Editing an antibody against an archaeal S1 motif protein

The target is the S1 motif domain-containing protein of a Thorarchaeota archaeon, possibly just one domain of it: MNKTLSGRIASHTLGRFGGKDIRYGFIGLELPSGEHVRAKVDKYTESETFQIGEQVEVDVETLGDTDIWVARKIRKLH

The starting antibody Fv, with its heavy and light chains each numbered sequentially, is: VH: QVQLVQSGPEVKKPGTSMKISCKASGFTSKSLLFQWVRQARGQRLEWIGWIELYDGLTNYAQKFQERVTITRDMSTSTAYMELSSLRSEDTAVYYCAALSLSTVHRDYWGQGTLVTVSS VL: DIQMTQSPSSLSASVGDRVTITCRASQSVGYNVNWYQQKPGRAPKLLIYAVRFLQSGVPSRFSGSGSGTDFTLTISSLQPEDFATYYCQQEQMLTFTFGQGTKLEIK

Backbone model:
Amino acid sequence: MNKTLSGRIASHTLGRFGGKDIRYGFIGLELPSGEHVRAKVDKYTESETFQIGEQVEVDVETLGDTDIWVARKIRKLH
Amino acid sequence: QVQLVQSGPEVKKPGTSMKISCKASGFTSKSLLFQWVRQARGQRLEWIGWIELYDGLTNYAQKFQERVTITRDMSTSTAYMELSSLRSEDTAVYYCAALSLSTVHRDYWGQGTLVTVSS
Amino acid sequence: DIQMTQSPSSLSASVGDRVTITCRASQSVGYNVNWYQQKPGRAPKLLIYAVRFLQSGVPSRFSGSGSGTDFTLTISSLQPEDFATYYCQQEQMLTFTFGQGTKLEIK
């Protein structure tokens, strides 16, 4: 399932594992409704920003057969 | 109605290993990050590590890196934590906690497992 | 690993008091700080995530603030059920470390 979310980056937990050049973790978005949602970030995520407070659009899709959202693109809003 | 159920209490001798389990039910399976946290009597909470149920990725606190192994069985939504080379200071209540990766900051905790290490 | 230092380690207060608990990280954690409440013999309970957001079912008298290295939990009007131990927790870089705790006791 593919979806585009618009909101403010409210949190993130990002890291790398074992000398690998893999960015991995999660971001939290505060949506205009006030709802706070989470998306996974992996090595395939293309992002313009991870800065807390930034207004963004995030293209998400489900990871495999799970209900985990994975961020594919994170774009700054103008 | 989500629930984490941990295996029962254990008494161990120094130098041995222990392995405890945490089974999740009521979740949509495979969307969980399991954490292990311990607390000795009267002491602070101490994070041990986590495992992601879906892909088996782990991360361990530096203090435990050489002695801990966290594993999972995705088909039963169960996480396991094994701690080797036990010492008396490893006596604690061991908690599992689960974080749903599909929703923000749902906080689910098991009932705790007392592990006592004494000669 | 990032260390979290709480202050004070214990605090005596009366019902109705405004209570402030602080937490300092050994390096910047941005907004990756949660607050937990724990009562004796019970597992911890999440109160606040990402510094300022209340977990579902948590009373509005709880609030959080801060960024970077300095974080604060505030209880605006203390209730009898709020006597417990409080922990801050960071989750920067997928490492999850707790402060040493603040025991809040009835005066």

All structures and all verdicts on binding here are computed predictions, not measurements.

What does heavy T103L, in CDR-H3, do to the starting design?

Result: Predicted affinity rises sharply, and the edited design becomes the template for the next step. The threonine only grazes target R38. Leucine packs against target L5, V37, A39 and W69, and its backbone hydrogen-bonds to the backbone of R38. These strand residues offer a nonpolar surface, and the gain probably comes from covering it with a longer, greasier side chain.

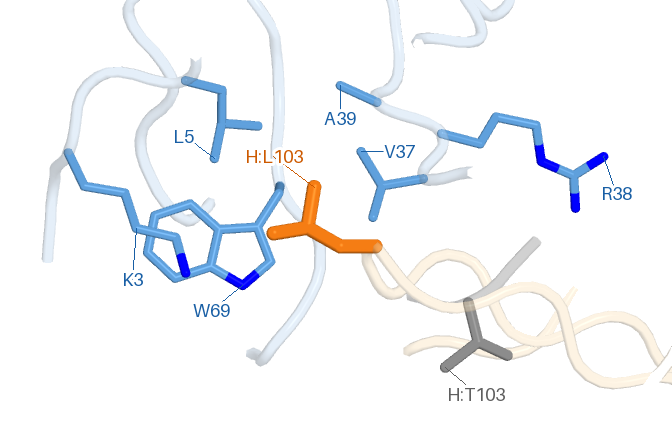
Heavy T103L is shown with the old side chain in gray, the new one in orange, and target K3, L5, V37, R38, A39 and W69 in blue. Only one of the repeated predictions is pictured each time, with dashes for its possible hydrogen bonds; the discussion ignores those that don't recur across predictions.

How does the template respond to light M93K + L94M, neighbors in CDR-L3?

Result: The pair is predicted to stabilize the complex, and both edits enter the template. Light M93 only skims target T13, L14 and G15, whereas lysine makes a backbone hydrogen bond to T13. Light M94 keeps the leucine's packing on target T13, F17, Y24 and F26, reaches G25, and adds its own backbone hydrogen bond to T13, although light N32 loses its bond to that residue. Flexible methionine may settle better among the rings, but the credit cannot be divided between the edits.

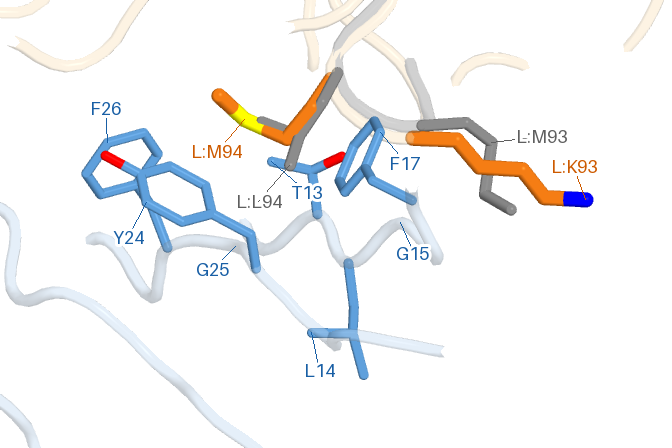
Light M93K + L94M is shown with target T13, L14, G15, F17, Y24, G25 and F26.

What happens when heavy L99Q puts an amide into CDR-H3?

Result: Predicted affinity is essentially unchanged, so the template keeps its leucine. Packing against target R38 gives way to a hydrogen bond with it. Arginine has both a hydrocarbon stem and a polar tip, and the two ways of engaging it seem to be worth about the same here.

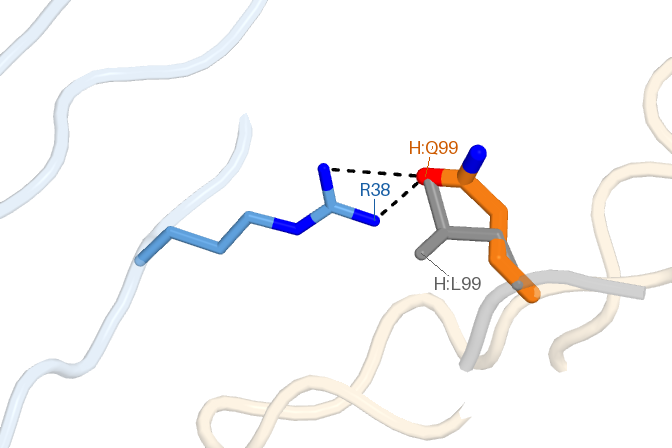
Heavy L99Q is shown beside target R38.

And if heavy L57A shortens a side chain in CDR-H2?

Result: The edit is predicted to destabilize the complex and is dropped. Leucine lies against target F17, I22 and Y24, while alanine holds no lasting contact. Heavy N59 and light M94 also lose touch with F17, which suggests that the leucine supports a shared cluster of packing around that ring.

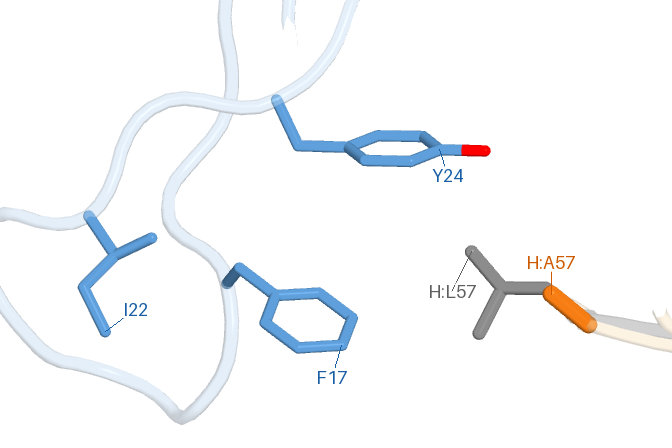
Heavy L57A is shown with target F17, I22 and Y24.

What comes of heavy W50T, also in CDR-H2?

Result: Predicted affinity falls steeply, and the tryptophan stays. Its broad ring system packs on target F17 and Y24, neither of which threonine steadily reaches. Heavy E52 also loses its hydrogen bond and packing with Y24. Polar contacts appear elsewhere, including a salt bridge from heavy D55 to target K40, but they apparently cannot replace the aromatic packing.

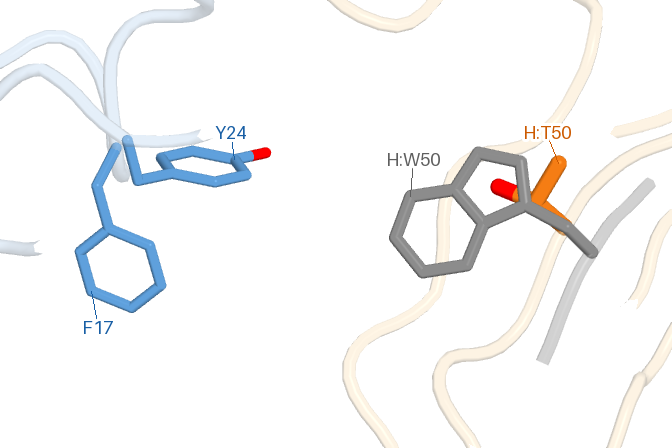
Heavy W50T is shown with target F17 and Y24.

How do light Y31W in CDR-L1 and light Y49N in the framework fare together?

Result: Together they are predicted to destabilize the complex, and neither is kept. At light 31, tryptophan retains the tyrosine's contact with target I52 and trades S11 for A10. At light 49, a ring packed against target H36 becomes an amide hydrogen-bonded to it. That bond may be a poor exchange for the packing, but either edit could be responsible.

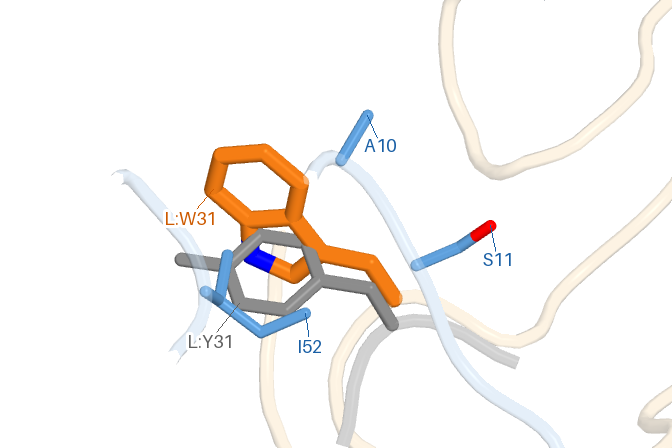
Light Y31W is shown with target A10, S11 and I52.

Where does heavy Y54L, aromatic to aliphatic in CDR-H2, take the design?

Result: There is a large fall in predicted affinity, so the template stands. Tyrosine rests on target loop residues L63, T66 and I68, and leucine makes no persistent contact with the target. Being hydrophobic is apparently not enough here: the loop seems to call for the reach and flat face of the ring.

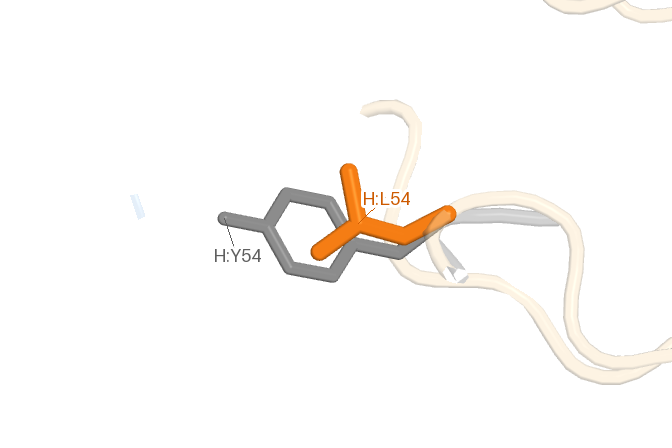
Heavy Y54L is shown with the old binder laid onto the new pose, and no target residue is near enough to be drawn.

What is the effect of light K93Y in CDR-L3?

Result: Tyrosine is predicted to destabilize the complex, and lysine remains. Both residues make a backbone hydrogen bond with target T13, and the ring adds no packing of its own. Meanwhile light M94 loses contact with target F17, and heavy E52 stops packing on Y24. The cost may therefore be indirect, through a disturbance of nearby contacts.

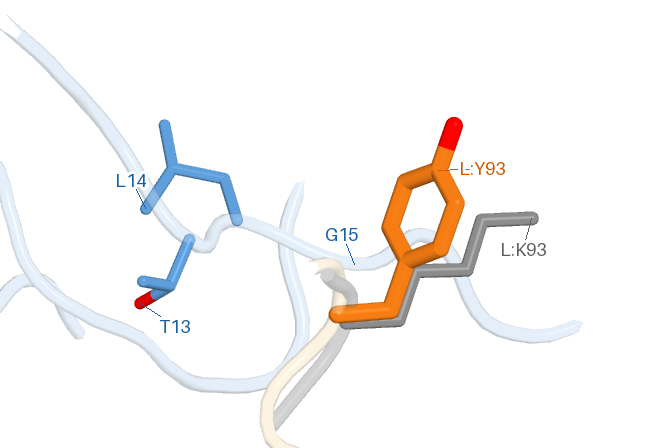
Light K93Y is shown with target T13, L14 and G15.

Suppose heavy E52K reverses a charge in CDR-H2. What follows?

Result: Predicted affinity falls, and the edit is discarded. Glutamate forms a salt bridge with target K40 and both hydrogen-bonds to and packs on Y24. Lysine sustains none of this, and its positive charge is presumably unwelcome near K40. Heavy W50 also loses its packing on target F17 and Y24. A new salt bridge between heavy K30 and target D65 does not make up the difference.

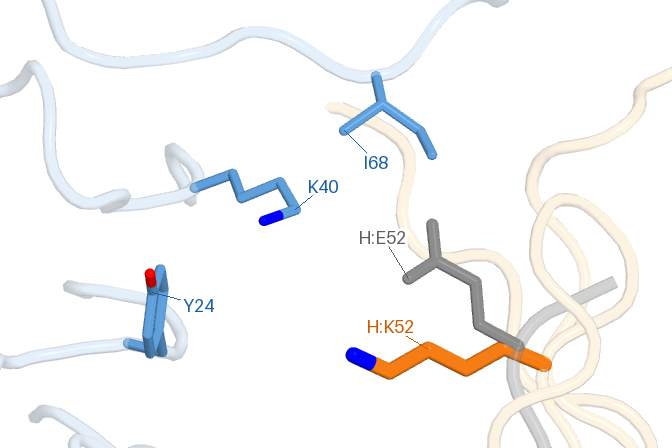
Heavy E52K is shown with target Y24, K40 and I68.

How does light Y31E, an acid in CDR-L1, compare with the template?

Result: It is predicted to destabilize the complex and is not carried forward. Tyrosine packs on target S11 and I52, while glutamate keeps only I52 and finds no salt bridge. A carboxylate is probably a poor neighbor for isoleucine, since shielding a charge from water is costly without a partner.

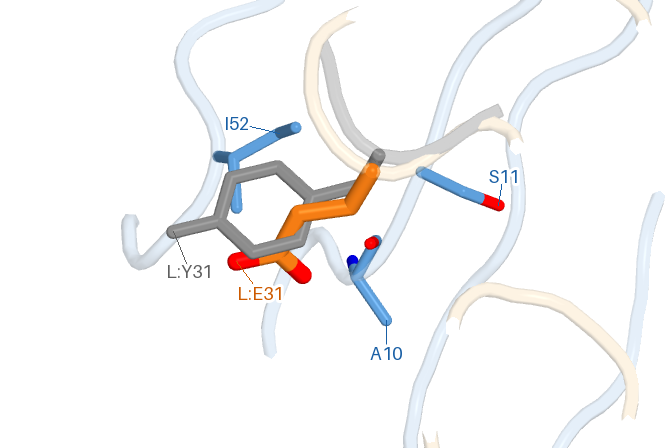
Light Y31E is shown with target A10, S11 and I52.

What about light Q92R + K93N, which moves a positive charge along CDR-L3?

Result: Predicted affinity falls with this pair, leaving the template as it is. Light Q92 just brushes target H12 and T13, and arginine brushes only T13. Asparagine at light 93 lacks the lysine's backbone hydrogen bond to T13 and makes only glancing contacts. That loss may contribute, though the edits are not tested separately, and the earlier tyrosine keeps such a bond yet still trails lysine.

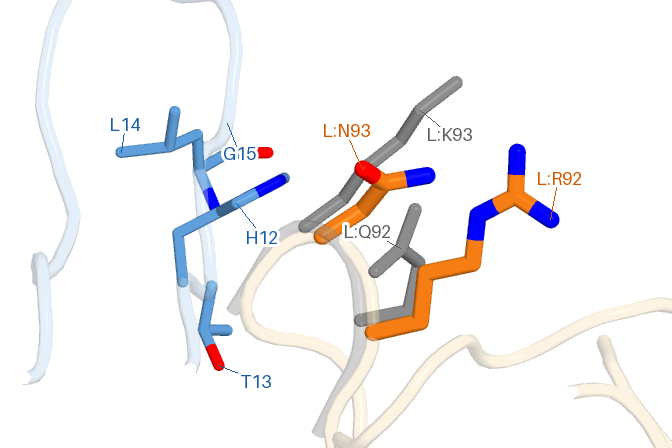
Light Q92R + K93N is shown with target H12, T13, L14 and G15.

What does the model make of heavy L101G in CDR-H3?

Result: The edit is predicted to destabilize the complex severely and is set aside. Leucine packs on target F26 and I68, whereas glycine scarcely meets D67 and I68. Heavy S102 gains hydrogen bonds to the backbones of target R38 and D67, but heavy S31 loses its bond to D67, Y54 its packing on I68, and L103 its packing on L5. The loop appears to rearrange without its nonpolar anchor.

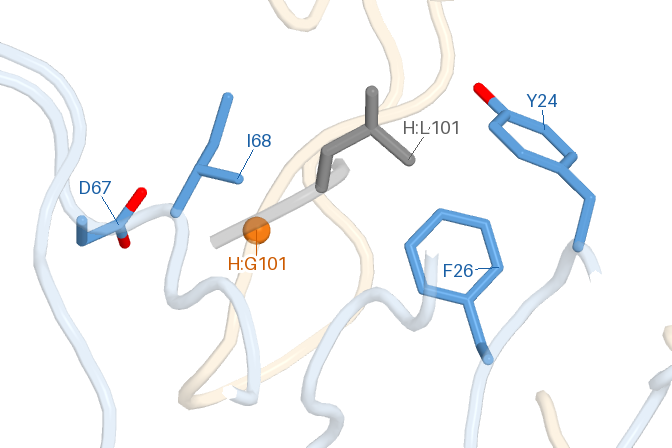
Heavy L101G is shown with target Y24, F26, D67 and I68.

How does the complex take heavy W50Y + L103I, two swaps within a chemical family?

Result: Predicted affinity falls a long way, and both edits are dropped. Tyrosine at heavy 50 makes only faint contact with target Y24, where tryptophan packs on F17 and Y24. Isoleucine at heavy 103 keeps target V37 and W69 but loses L5, A39 and the backbone hydrogen bond with R38. The smaller ring and the earlier branch point may each spoil the fit, and their shares cannot be separated.

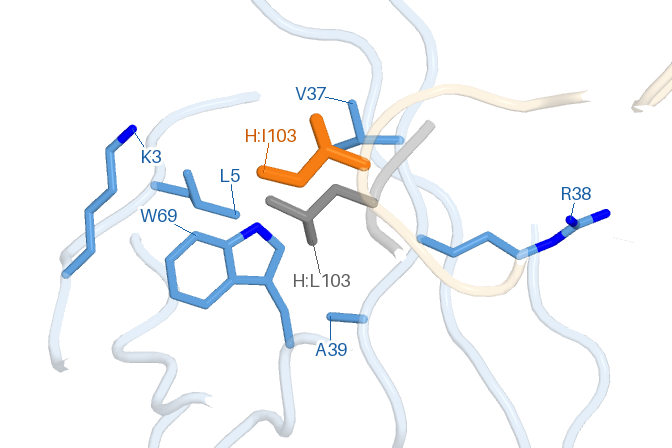
Heavy L103I is shown with target K3, L5, V37, R38, A39 and W69.

What changes with heavy H105I in CDR-H3?

Result: Predicted affinity rises, and isoleucine joins the template. Histidine and isoleucine both pack on target R38, so the contacts alone do not explain the gain. One possibility is that an aliphatic side chain suits the arginine's hydrocarbon stem better than a polar ring does.

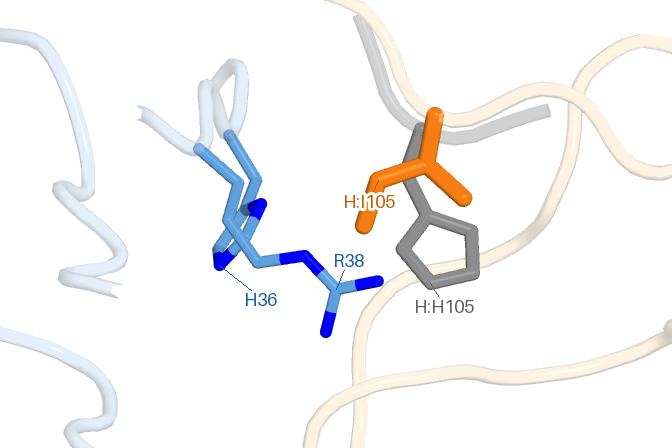
Heavy H105I is shown with target H36 and R38.

How does light F53V, in CDR-L2, play out?

Result: Valine is predicted to destabilize the complex greatly, so phenylalanine stays. The ring spans target A10, E30 and H36, while valine reaches only H36. Backbone hydrogen bonds also vanish farther off, from heavy L101 to target W69 and from light E91 and K93 to target T13. The ring may help seat the whole antibody on these strands.

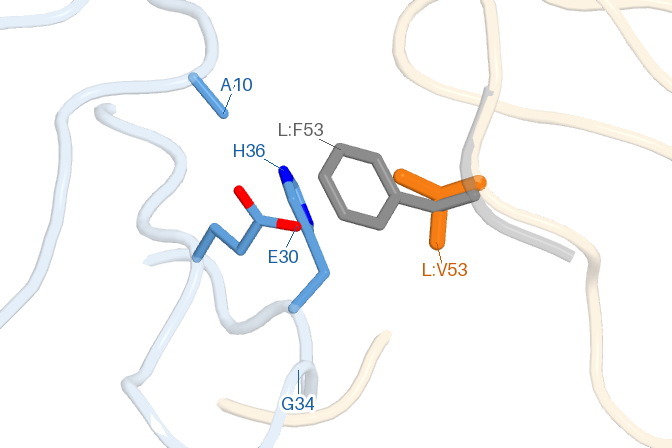
Light F53V is shown with target A10, E30, G34 and H36.

And light F53I, at the same position?

Result: Again predicted affinity falls steeply, and the template is unchanged. Isoleucine, like valine, keeps target H36 but misses A10 and E30, and the backbone hydrogen bonds from heavy L101 to target W69 and light E91 to target T13 are again lost. New contacts around T13 do not compensate. Both substitutions suggest that a compact, branched side chain cannot cover the surface that the flat ring does.

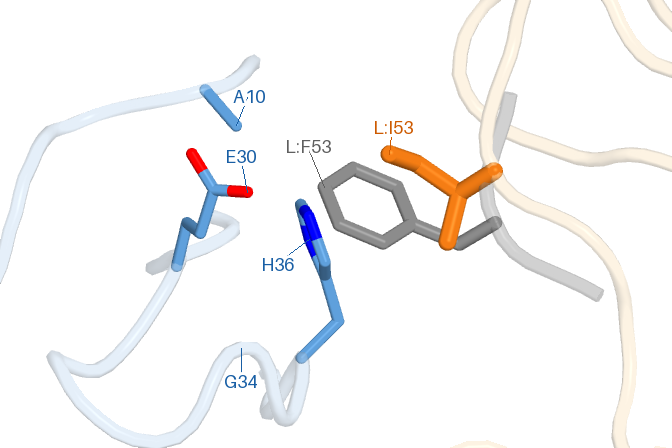
Light F53I is shown with target A10, E30, G34 and H36.

What does heavy L33I bring to CDR-H1?

Result: The edit is predicted to destabilize the complex and is not adopted. Leucine hardly touches target Y24, while isoleucine packs on both Y24 and F26. However, heavy L101 loses its backbone hydrogen bond with target W69. The new packing may nudge CDR-H3 out of place, so extra contact at one position need not help the whole interface.

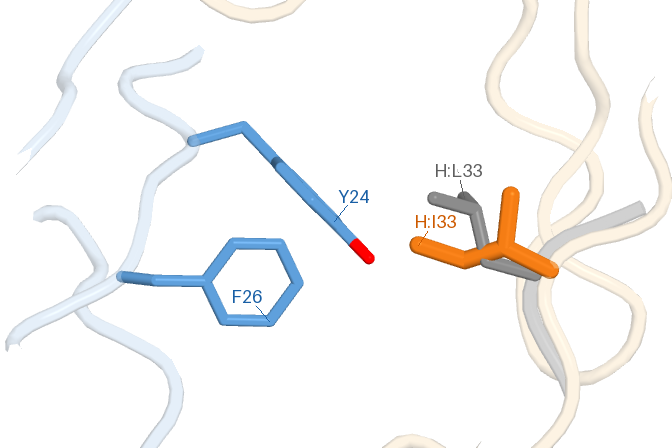
Heavy L33I is shown with target Y24 and F26.

The best design overall carries heavy T103L + H105I and light M93K + L94M, and its predicted affinity is far above that of the start, with a confidently modelled interface: VH: QVQLVQSGPEVKKPGTSMKISCKASGFTSKSLLFQWVRQARGQRLEWIGWIELYDGLTNYAQKFQERVTITRDMSTSTAYMELSSLRSEDTAVYYCAALSLSLVIRDYWGQGTLVTVSS VL: DIQMTQSPSSLSASVGDRVTITCRASQSVGYNVNWYQQKPGRAPKLLIYAVRFLQSGVPSRFSGSGSGTDFTLTISSLQPEDFATYYCQQEQKMTFTFGQGTKLEIK

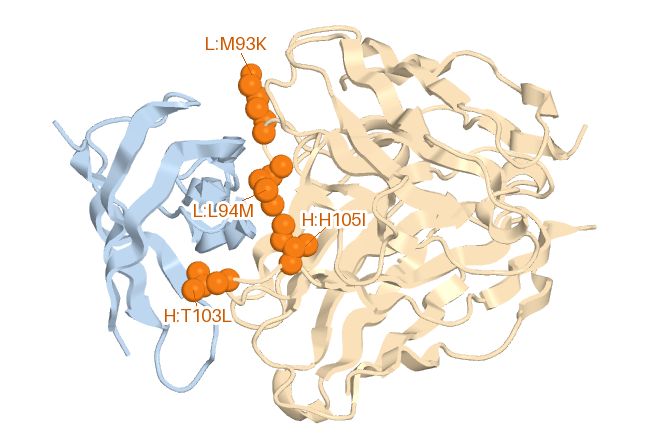
The whole final complex is shown with the target in pale blue, the binder in pale orange, and side chains that differ from the start as orange spheres.

So what does this target want from a binder? The predictions favor well-fitted nonpolar side chains, especially in CDR-H3: leucine at heavy 103 over target L5, V37, A39 and W69, leucine at heavy 101 against target F26 and I68, and isoleucine at heavy 105 beside target R38. Around target F17 and Y24 they favor the large ring of heavy W50 and the aliphatic bulk of heavy L57, with light M94 and K93 favored as a pair. Aromatic rings are also preferred at heavy 54, facing the target loop of L63, T66 and I68, at light 53, across target A10, E30 and H36, and at light 31, next to target I52.

Among polar contacts, the predictions favor an acid at heavy 52 for target K40 and Y24, along with preserved backbone hydrogen bonds to target T13, R38 and W69. Heavy 99 tolerates either leucine or glutamine. The predictions argue against shrinking the nonpolar anchors, exchanging the key rings for aliphatic side chains, placing a positive charge near target K40 or an acid against target I52, and assuming that a chemically similar residue will fit the same space.